Substitutions in an antibody Fv designed against a molluscan L-dopachrome isomerase

A surface that mixes charged and nonpolar groups poses a chemical problem: a binder must cover the nonpolar atoms without stripping water from charges it cannot pair. The site on L-dopachrome isomerase from Mollusca was of this kind, with aromatic rings lying among glutamates and lysines. All structures and binding outcomes described here came from computational prediction, not from measurement.

The target sequence was: MTLTSVSAVVKTNVPRQSIKKDFLSKFTEYLCETYNTESKRVIVEIHPDTHMMRGGLSAPMMNIEFYHNTDVISQTTKQKHATGMAKFMAEELRIPVDRVLVLFFDTRKCT

The starting antibody Fv was: VH: QVQLVQSGAEVKKPGSSVKVSCKASGYELYISSISWVRQAPGQGLEYLGYIMVIIDETNYNEKFKGRVTITADKSTSTAYMELSSLRSEDTAVYYCARKVFDVKTRRTYYVWGQGTMVTVSS VL: DVVMTQSPLSLPVTLGQPASISCRSSQSLLDDDGDSYLNWFQQRPGQSPRRLIYKASNRDSGVPDRFSGSGSGTDFTLKISRVEAEDVGVYYCMQTLQRAWTFGQGTKLEIK

Backbone model:
């Protein structure tokens, strides 16, 4: 009955000026297609210019907190979904795939 | 505009395989899914399966599991549907189709290939 | 596994008269916002399918206003108020609630 709803909070040290005007629209389209949903059930936000370090390096990187209510994301499939988002970010923001971290939160389990 | 262009008609013998190609315009293939549908002469539309290209995830209609394989090649922007162990009942026009959500207009629309006639005859 | 059932399968109609096509789904296509994920497609001979109606009742761009959709949940109807010669073809309902699309059997509309 309940359709898929997703929310992505993206934090990155990539400069604001490197973010294309259509980035949020393209990410929304990707999420709608991947999770079989519509923009009314998708929230995306991006926080550029964030002071971040991973493994002692300040090279381009990204953390994504991904909130969802779908069984499509599971222990056996979450790596595929994380890799998909990382590939999207590599194409759009030129961040190496291995420097994109995705944390998945199932909102049905947050009671 | 997004277009899907399919390979040409094929005539096949029973027991053989056919592989139909579907070339997408532009570079958006990698972030979308491609669905395959067929239509036997005088019959309705029948779903075969889909591929979600970026995560390399496929799903097949149970009727065709074991005989259908859907793949994609990002470098050529081309999706493929292969159907094996062909029978005369597999004679049909095979379509690829893509659902597009246009964020600006908040509309979903469908892009269909032109169709590929596959004839299976003895 | 959503089964879509259309009736009638053959629909001979006199020009200028109304036509009505029913579609029933084996499970509800309704979301929490009241949208029903049901499309109507028209396929003219030799052509790819063309969408007429989305979300049960919304006409697609460029679709004449003689086409209307109604229904919610499991029962849906496509109506043509006055059939024209160009309306000849096969009409399909299609659910998009699940990514694995399923179609009704099709309704062949012919001019008597």
């Amino acid at each position: 009955m309940t359709l898929t709803s997703v929310s992505a909070v993206v934090k990155t040290n990539v400069p604001r000026q490197s973010i294309k005007k259509d980035f949020l629209s393209k990410f929304t389209e990707y999420l709608c297609e991947t999770y079989n949903t519509e923009s009314k059930r998708v929230i995306v936000e991006i926080h550029p210019d964030t002071h971040m370090m991973r493994g002692g390096l300040s090279a381009p990187m990204m953390n994504i907190e991904f909130y969802h209510n779908t069984d499509v994301i599971s222990q056996t499939t979450k790596q595929k979904h994380a890799t998909g988002m990382a590939k999207f970010m590599a194409e759009e923001l030129r961040i190496p795939v291995d420097r994109v971290l995705v944390l998945f939160f199932d909102t049905r389990k947050c009671t | 505009q997004v277009q899907l262009v399919q390979s040409g008609a094929e005539v096949k013998k029973p027991g053989s395989s056919v592989k139909v190609s579907c070339k997408a315009s532009g570079y958006e293939l990698y972030i979308s899914s491609i669905s395959w549908v067929r239509q036997a002469p005088g019959q309705g539309l029948e779903y075969l399966g889909y591929i979600m290209v970026i995560i390399d995830e496929t799903n097949y209609n149970e009727k065709f599991k074991g005989r259908v394989t859907i793949t994609a090649d990002k470098s050529t922007s081309t999706a493929y549907m292969e159907l094996s162990s062909l029978r005369s009942e597999d004679t049909a026009v095979y379509y690829c189709a893509r659902k597009v959500f246009d964020v600006k207009t908040r509309r979903t629309y469908y892009v269909w290939g032109q169709g590929t006639m596959v004839t299976v005859s003895s | 596994d959503v089964v879509m059932t259309q009736s009638p399968l053959s629909l001979p109609v006199t020009l200028g008269q109304p036509a009505s096509i029913s579609c029933r789904s084996s499970q509800s296509l309704l979301d929490d916002d009241g949208d029903s994920y049901l499309n109507w497609f028209q396929q003219r001979p030799g052509q790819s399918p063309r969408r007429l109606i989305y979300k049960a009742s919304n006409r697609d761009s460029g679709v004449p206003d003689r086409f209307s959709g109604s229904g919610s949940g499991t029962d849906f109807t496509l109506k043509i108020s006055r059939v024209e010669a160009e309306d000849v073809g096969v009409y399909y309902c299609m659910q998009t609630l699940q990514r694995a699309w399923t179609f009704g059997q099709g309704t062949k509309l012919e001019i008597k």

Binder residues carry the prefix HC (heavy chain) or LC (light chain), and numbering runs sequentially along each chain shown. In the starting model, HC Ile31 and HC Ile54 lay against target Tyr30 and Phe88 on the helical part of the site, while aspartates in LC CDR1 faced target Lys40 and Arg41 in a loop. Each candidate was made from the current lead, initially this design, and compared with it.

Predicted affinity following LC Arg99Met turned out essentially unchanged. The arginine, in CDR3, had donated hydrogen bonds to the backbone of target Glu33 and Thr34 and rested against Asn36. Methionine, which has no side-chain donor, kept only the Asn36 contact, while LC Asp32 gained a hydrogen bond to target Thr2. The arginine's bonds thus appeared replaceable, but the lead was retained.

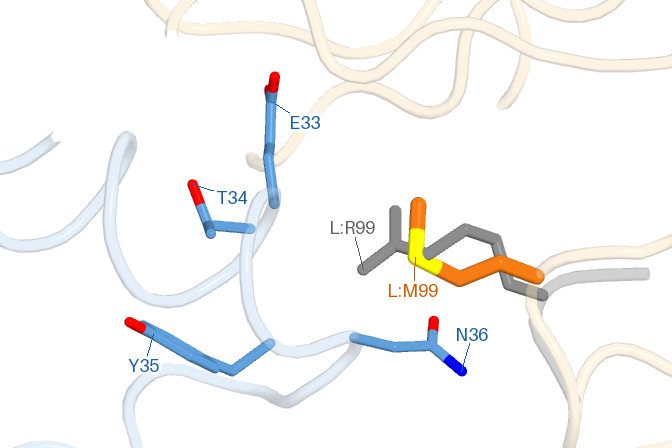
LC Arg99Met beside target Glu33, Thr34 and Asn36, with the old side chain gray, the new one orange and target residues blue. Only one of the repeated predictions is pictured each time, with dashes for its possible hydrogen bonds; the description keeps to bonds found in a majority of the models.

For predicted binding, LC Asp31Glu was neutral. This CDR1 aspartate had touched target Leu3 and formed salt bridges with Lys40 and Arg41. Glutamate, one methylene longer, instead lay against target Thr2 and Leu3 and bonded to the Leu3 backbone. LC Asp32 and LC Asp33 took up pairing with target Arg41, which may have offset the lost bridges. The substitution was not kept.

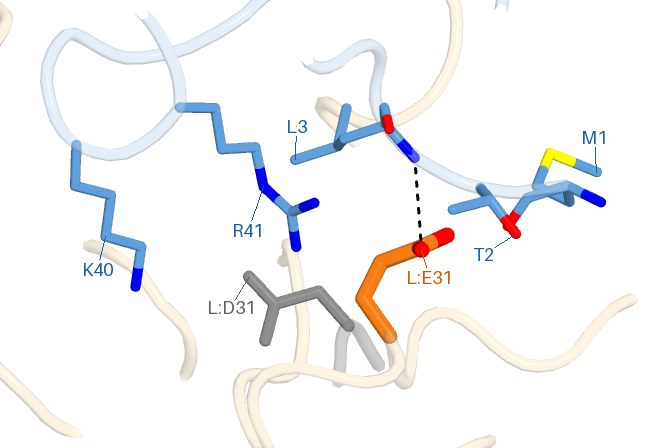
LC Asp31Glu with target Thr2, Leu3, Lys40 and Arg41.

The LC Arg99Gly variant was predicted to bind far less avidly than the current lead and was set aside. Glycine removed the side chain that had reached target Glu33, Thr34 and Asn36, and it may also have loosened the loop. No reliable arrangement of the complex emerged, so the cause remained uncertain.

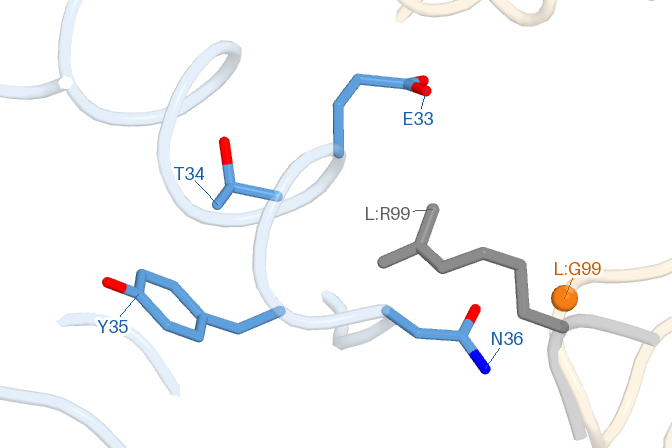
LC Arg99Gly with target Glu33 through Asn36.

The LC Gln98Asn variant showed unchanged binding in the model and was not adopted. Both amides merely grazed target Asn36, so shortening this CDR3 side chain altered little locally. Elsewhere, LC Asp33 gained a salt bridge to target Arg41, and HC Lys99 lost its hydrogen bond to target Asn36.

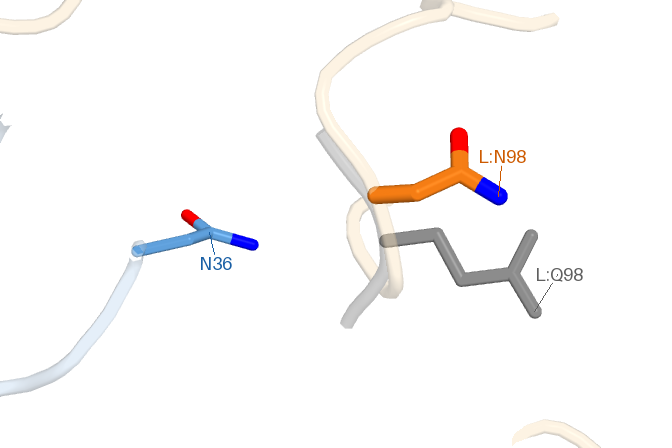
LC Gln98Asn near target Asn36.

In the case of LC Arg99Phe, predicted binding worsened, and arginine stayed. A phenyl ring can neither donate the hydrogen bonds that arginine made to the target backbone nor flex as methionine does. That explanation was tentative, because the complex could not be modelled with confidence.

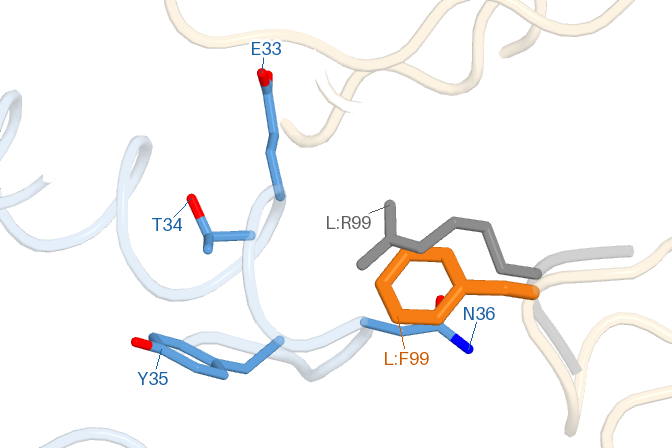
LC Arg99Phe with target Glu33 through Asn36.

Introducing HC Ile55Leu gave an improvement in predicted binding, and this candidate became the current lead. Both isomers, in CDR2, lay against target Lys80, so the local contacts did not explain the gain, although moving the branch one carbon outward may have eased the fit. Among several distant shifts, LC Asp32 acquired hydrogen bonds to target Met1 and Thr2, LC Asp33 paired with target Arg41, and LC Asp31 lost its bridge to target Lys40.

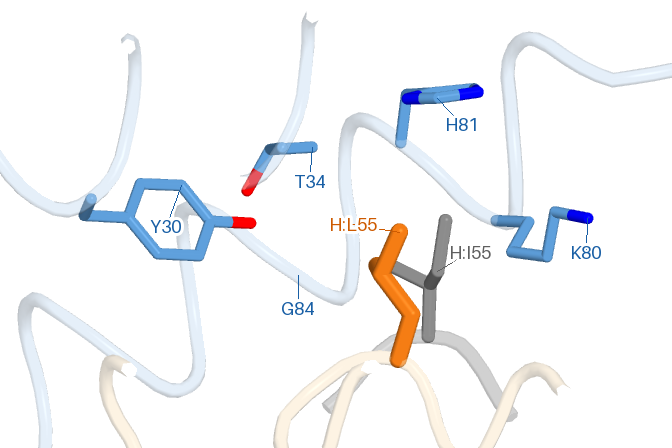
HC Ile55Leu among target Tyr30, Thr34, Lys80, His81 and Gly84.

Computed affinity following LC Asp35Tyr turned out much lower, and the substitution was rejected. The CDR1 aspartate had formed a salt bridge with target Lys40, which the bulky, uncharged tyrosine scarcely reached. LC Asp32 also lost its hydrogen bonds to target Met1 and Thr2. The size of the decline suggested that a carboxylate here helped hold the loop against the target.

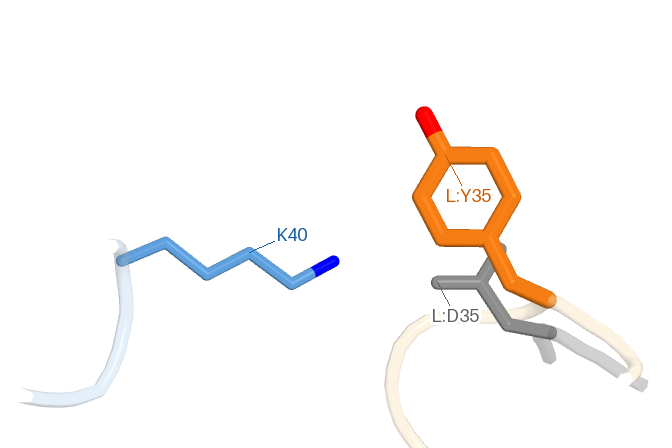
LC Asp35Tyr near target Lys40.

For modelled binding, LC Asp31Ala was beneficial, and it was carried forward. Alanine preserved the contact with target Leu3 but gave up the salt bridge to Arg41, while LC Asp32 exchanged a hydrogen bond to target Thr2 for one to the Leu3 backbone. In a loop crowded with aspartates, this charge may have cost more in repulsion and desolvation than it returned. That reading also fitted the neutral result with glutamate, which had kept the charge.

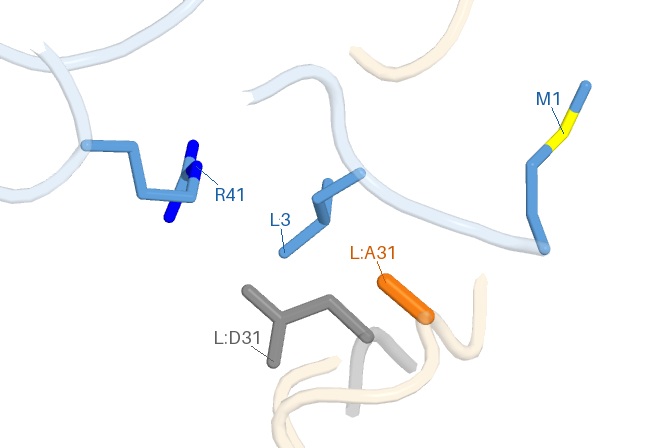
LC Asp31Ala with target Met1, Leu3 and Arg41.

The LC Thr96Asp variant was expected to bind more avidly than the current lead, which it replaced. Neither residue at this CDR3 position did more than brush target Asn36. However, HC Phe101 left target Ser39 and gained contact with Glu33, Asn36 and Thr37, while LC Leu97 lost a backbone hydrogen bond to target Asn36. The benefit was probably indirect, perhaps arising from better seating of the phenyl ring.

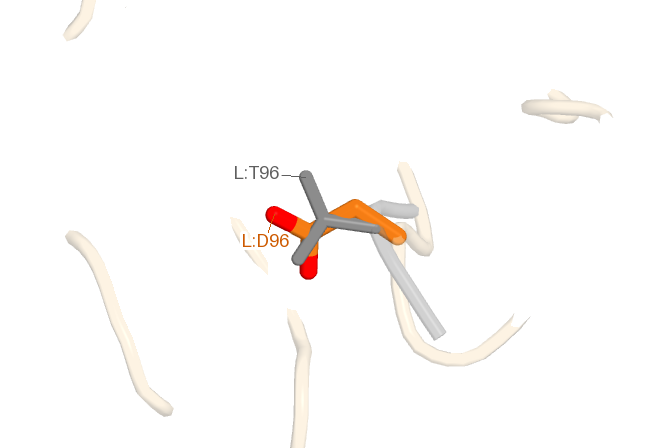
LC Thr96Asp, with no target residue near enough to be drawn.

The LC Arg99Tyr variant showed about the same predicted binding and was not kept. Where arginine had bonded to the backbone of target Glu33 and Thr34, tyrosine bonded to that of Thr34, Tyr35 and Asn36, having a hydroxyl that phenylalanine lacks. Any gain may have been cancelled as HC Met52 parted from target Thr34 and HC Ile54 from target Gly84.

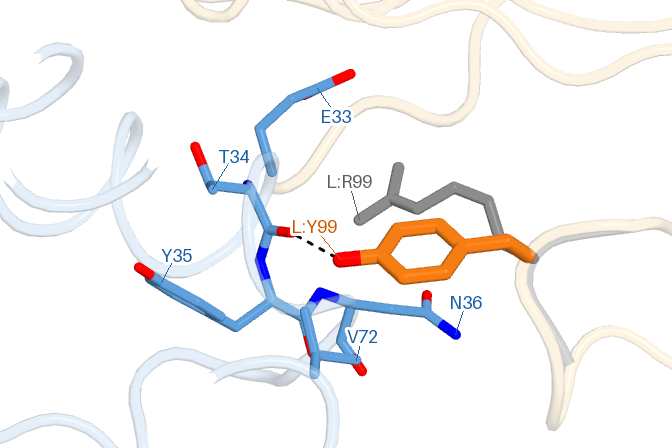
LC Arg99Tyr with target Glu33 through Asn36 and Val72.

As for LC Arg99Lys, computed binding held, and the lead stayed as it was. Lysine conserved the positive charge and the bond to the backbone of target Thr34, lost the bond to Glu33, and leaned against Asn36. One long, flexible donor apparently served as well as another.

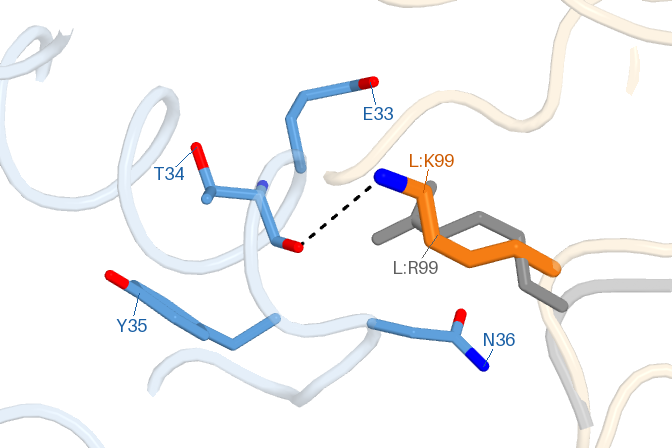
LC Arg99Lys with target Glu33 through Asn36.

Introducing LC Asp96Arg brought a decline in predicted binding, so aspartate remained. Arginine formed a salt bridge with target Glu38, whereas aspartate had hardly met the target. Yet target Glu33 lost both its salt bridge to HC Arg98 and its contact with HC Phe101, and HC Ile54 withdrew from target Gly84. These heavy-chain losses seemed to outweigh the new ion pair and the hydrogen bonds gained elsewhere.

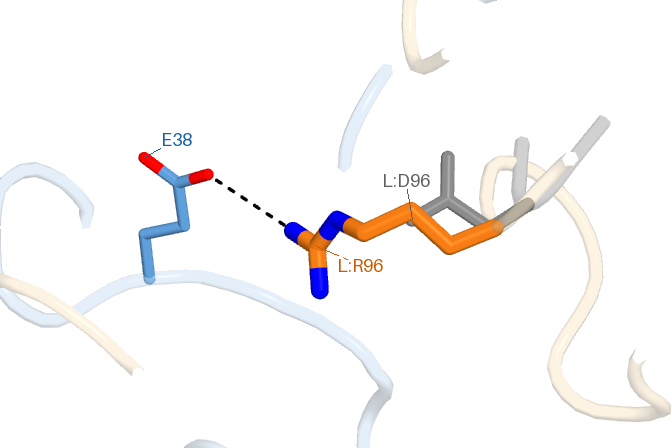
LC Asp96Arg near target Glu38.

Predicted affinity following LC Arg99Gly, now made in a lead carrying three substitutions, turned out unchanged. Glycine made no persistent contact in place of the arginine's bonds to target Glu33 and Thr34, although the LC Asp96 backbone gained a hydrogen bond to target Asn36. Since the same change had been very damaging in the starting design, the intervening substitutions had presumably reduced reliance on this side chain. Arginine was retained.

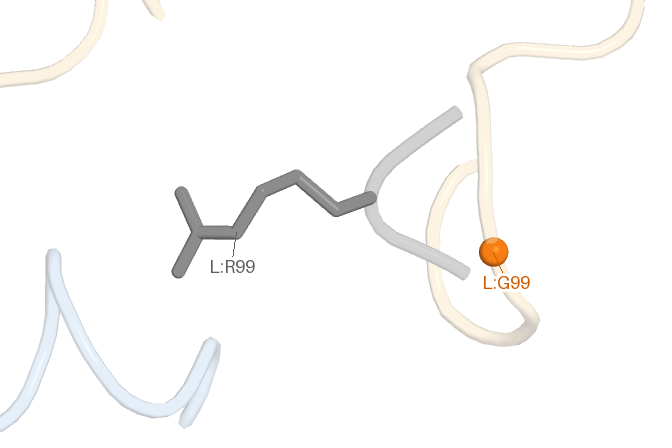
LC Arg99Gly, with the old binder superimposed on the new pose and no target residue near enough to be drawn.

For predicted binding, HC Met52Ile was beneficial, and it entered the lead. Both side chains, in CDR2, rested on target Thr34, but with isoleucine present HC Leu55 reached that threonine too. The shorter, stiffer residue may have let the two pack around it more closely.

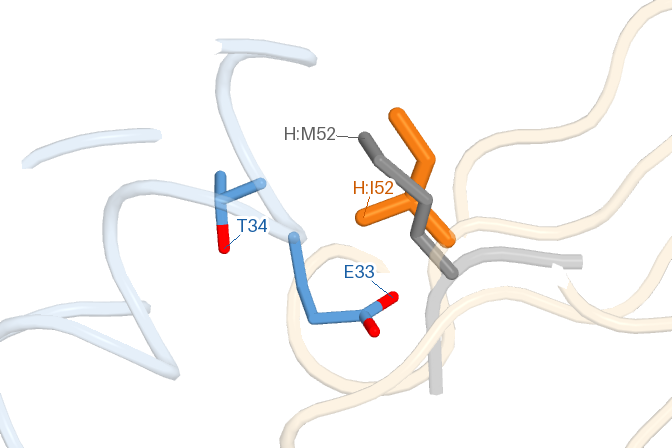
HC Met52Ile with target Glu33 and Thr34.

The best design overall was HC Met52Ile + HC Ile55Leu + LC Asp31Ala + LC Thr96Asp. It was predicted to bind far better than the starting design, and its interface was modelled with confidence.

Its sequence was: VH: QVQLVQSGAEVKKPGSSVKVSCKASGYELYISSISWVRQAPGQGLEYLGYIIVILDETNYNEKFKGRVTITADKSTSTAYMELSSLRSEDTAVYYCARKVFDVKTRRTYYVWGQGTMVTVSS VL: DVVMTQSPLSLPVTLGQPASISCRSSQSLLADDGDSYLNWFQQRPGQSPRRLIYKASNRDSGVPDRFSGSGSGTDFTLKISRVEAEDVGVYYCMQDLQRAWTFGQGTKLEIK

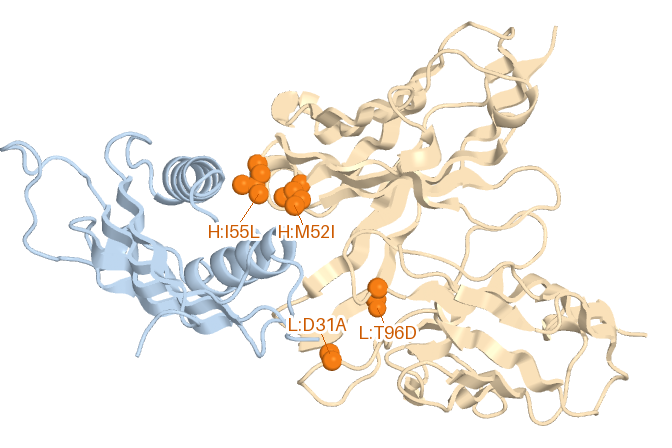
The whole final complex, with the target pale blue, the binder pale orange and side chains that differ from the start as orange spheres.

The predictions favored a binder that covered the target helices with nonpolar heavy-chain residues. HC Ile31 and HC Ile54 met target Tyr30 and Phe88, HC Val103 lay along target Ser25, Thr28 and Glu29, and HC Phe101 covered the adjoining turn into the loop. Around them, HC Glu28, Glu57, Lys74 and Arg98 paired with target Lys26, Lys80, Glu91 and Glu33, respectively. These roles rested on modelled contacts alone, whereas direct comparisons supported isoleucine at HC 52 and leucine at HC 55, both branched aliphatic residues beside target Thr34.

In the light chain, the predictions favored a small, uncharged residue at position 31 against target Leu3, together with aspartate at LC 35 and LC 96, although neither aspartate made a notable target contact in the final model. Tyrosine at LC 35 and arginine at LC 96 were the choices to avoid. LC 99 accepted several residues, none better than arginine, but glycine and phenylalanine were harmful there in the starting design, so a long, flexible side chain remained the safer choice.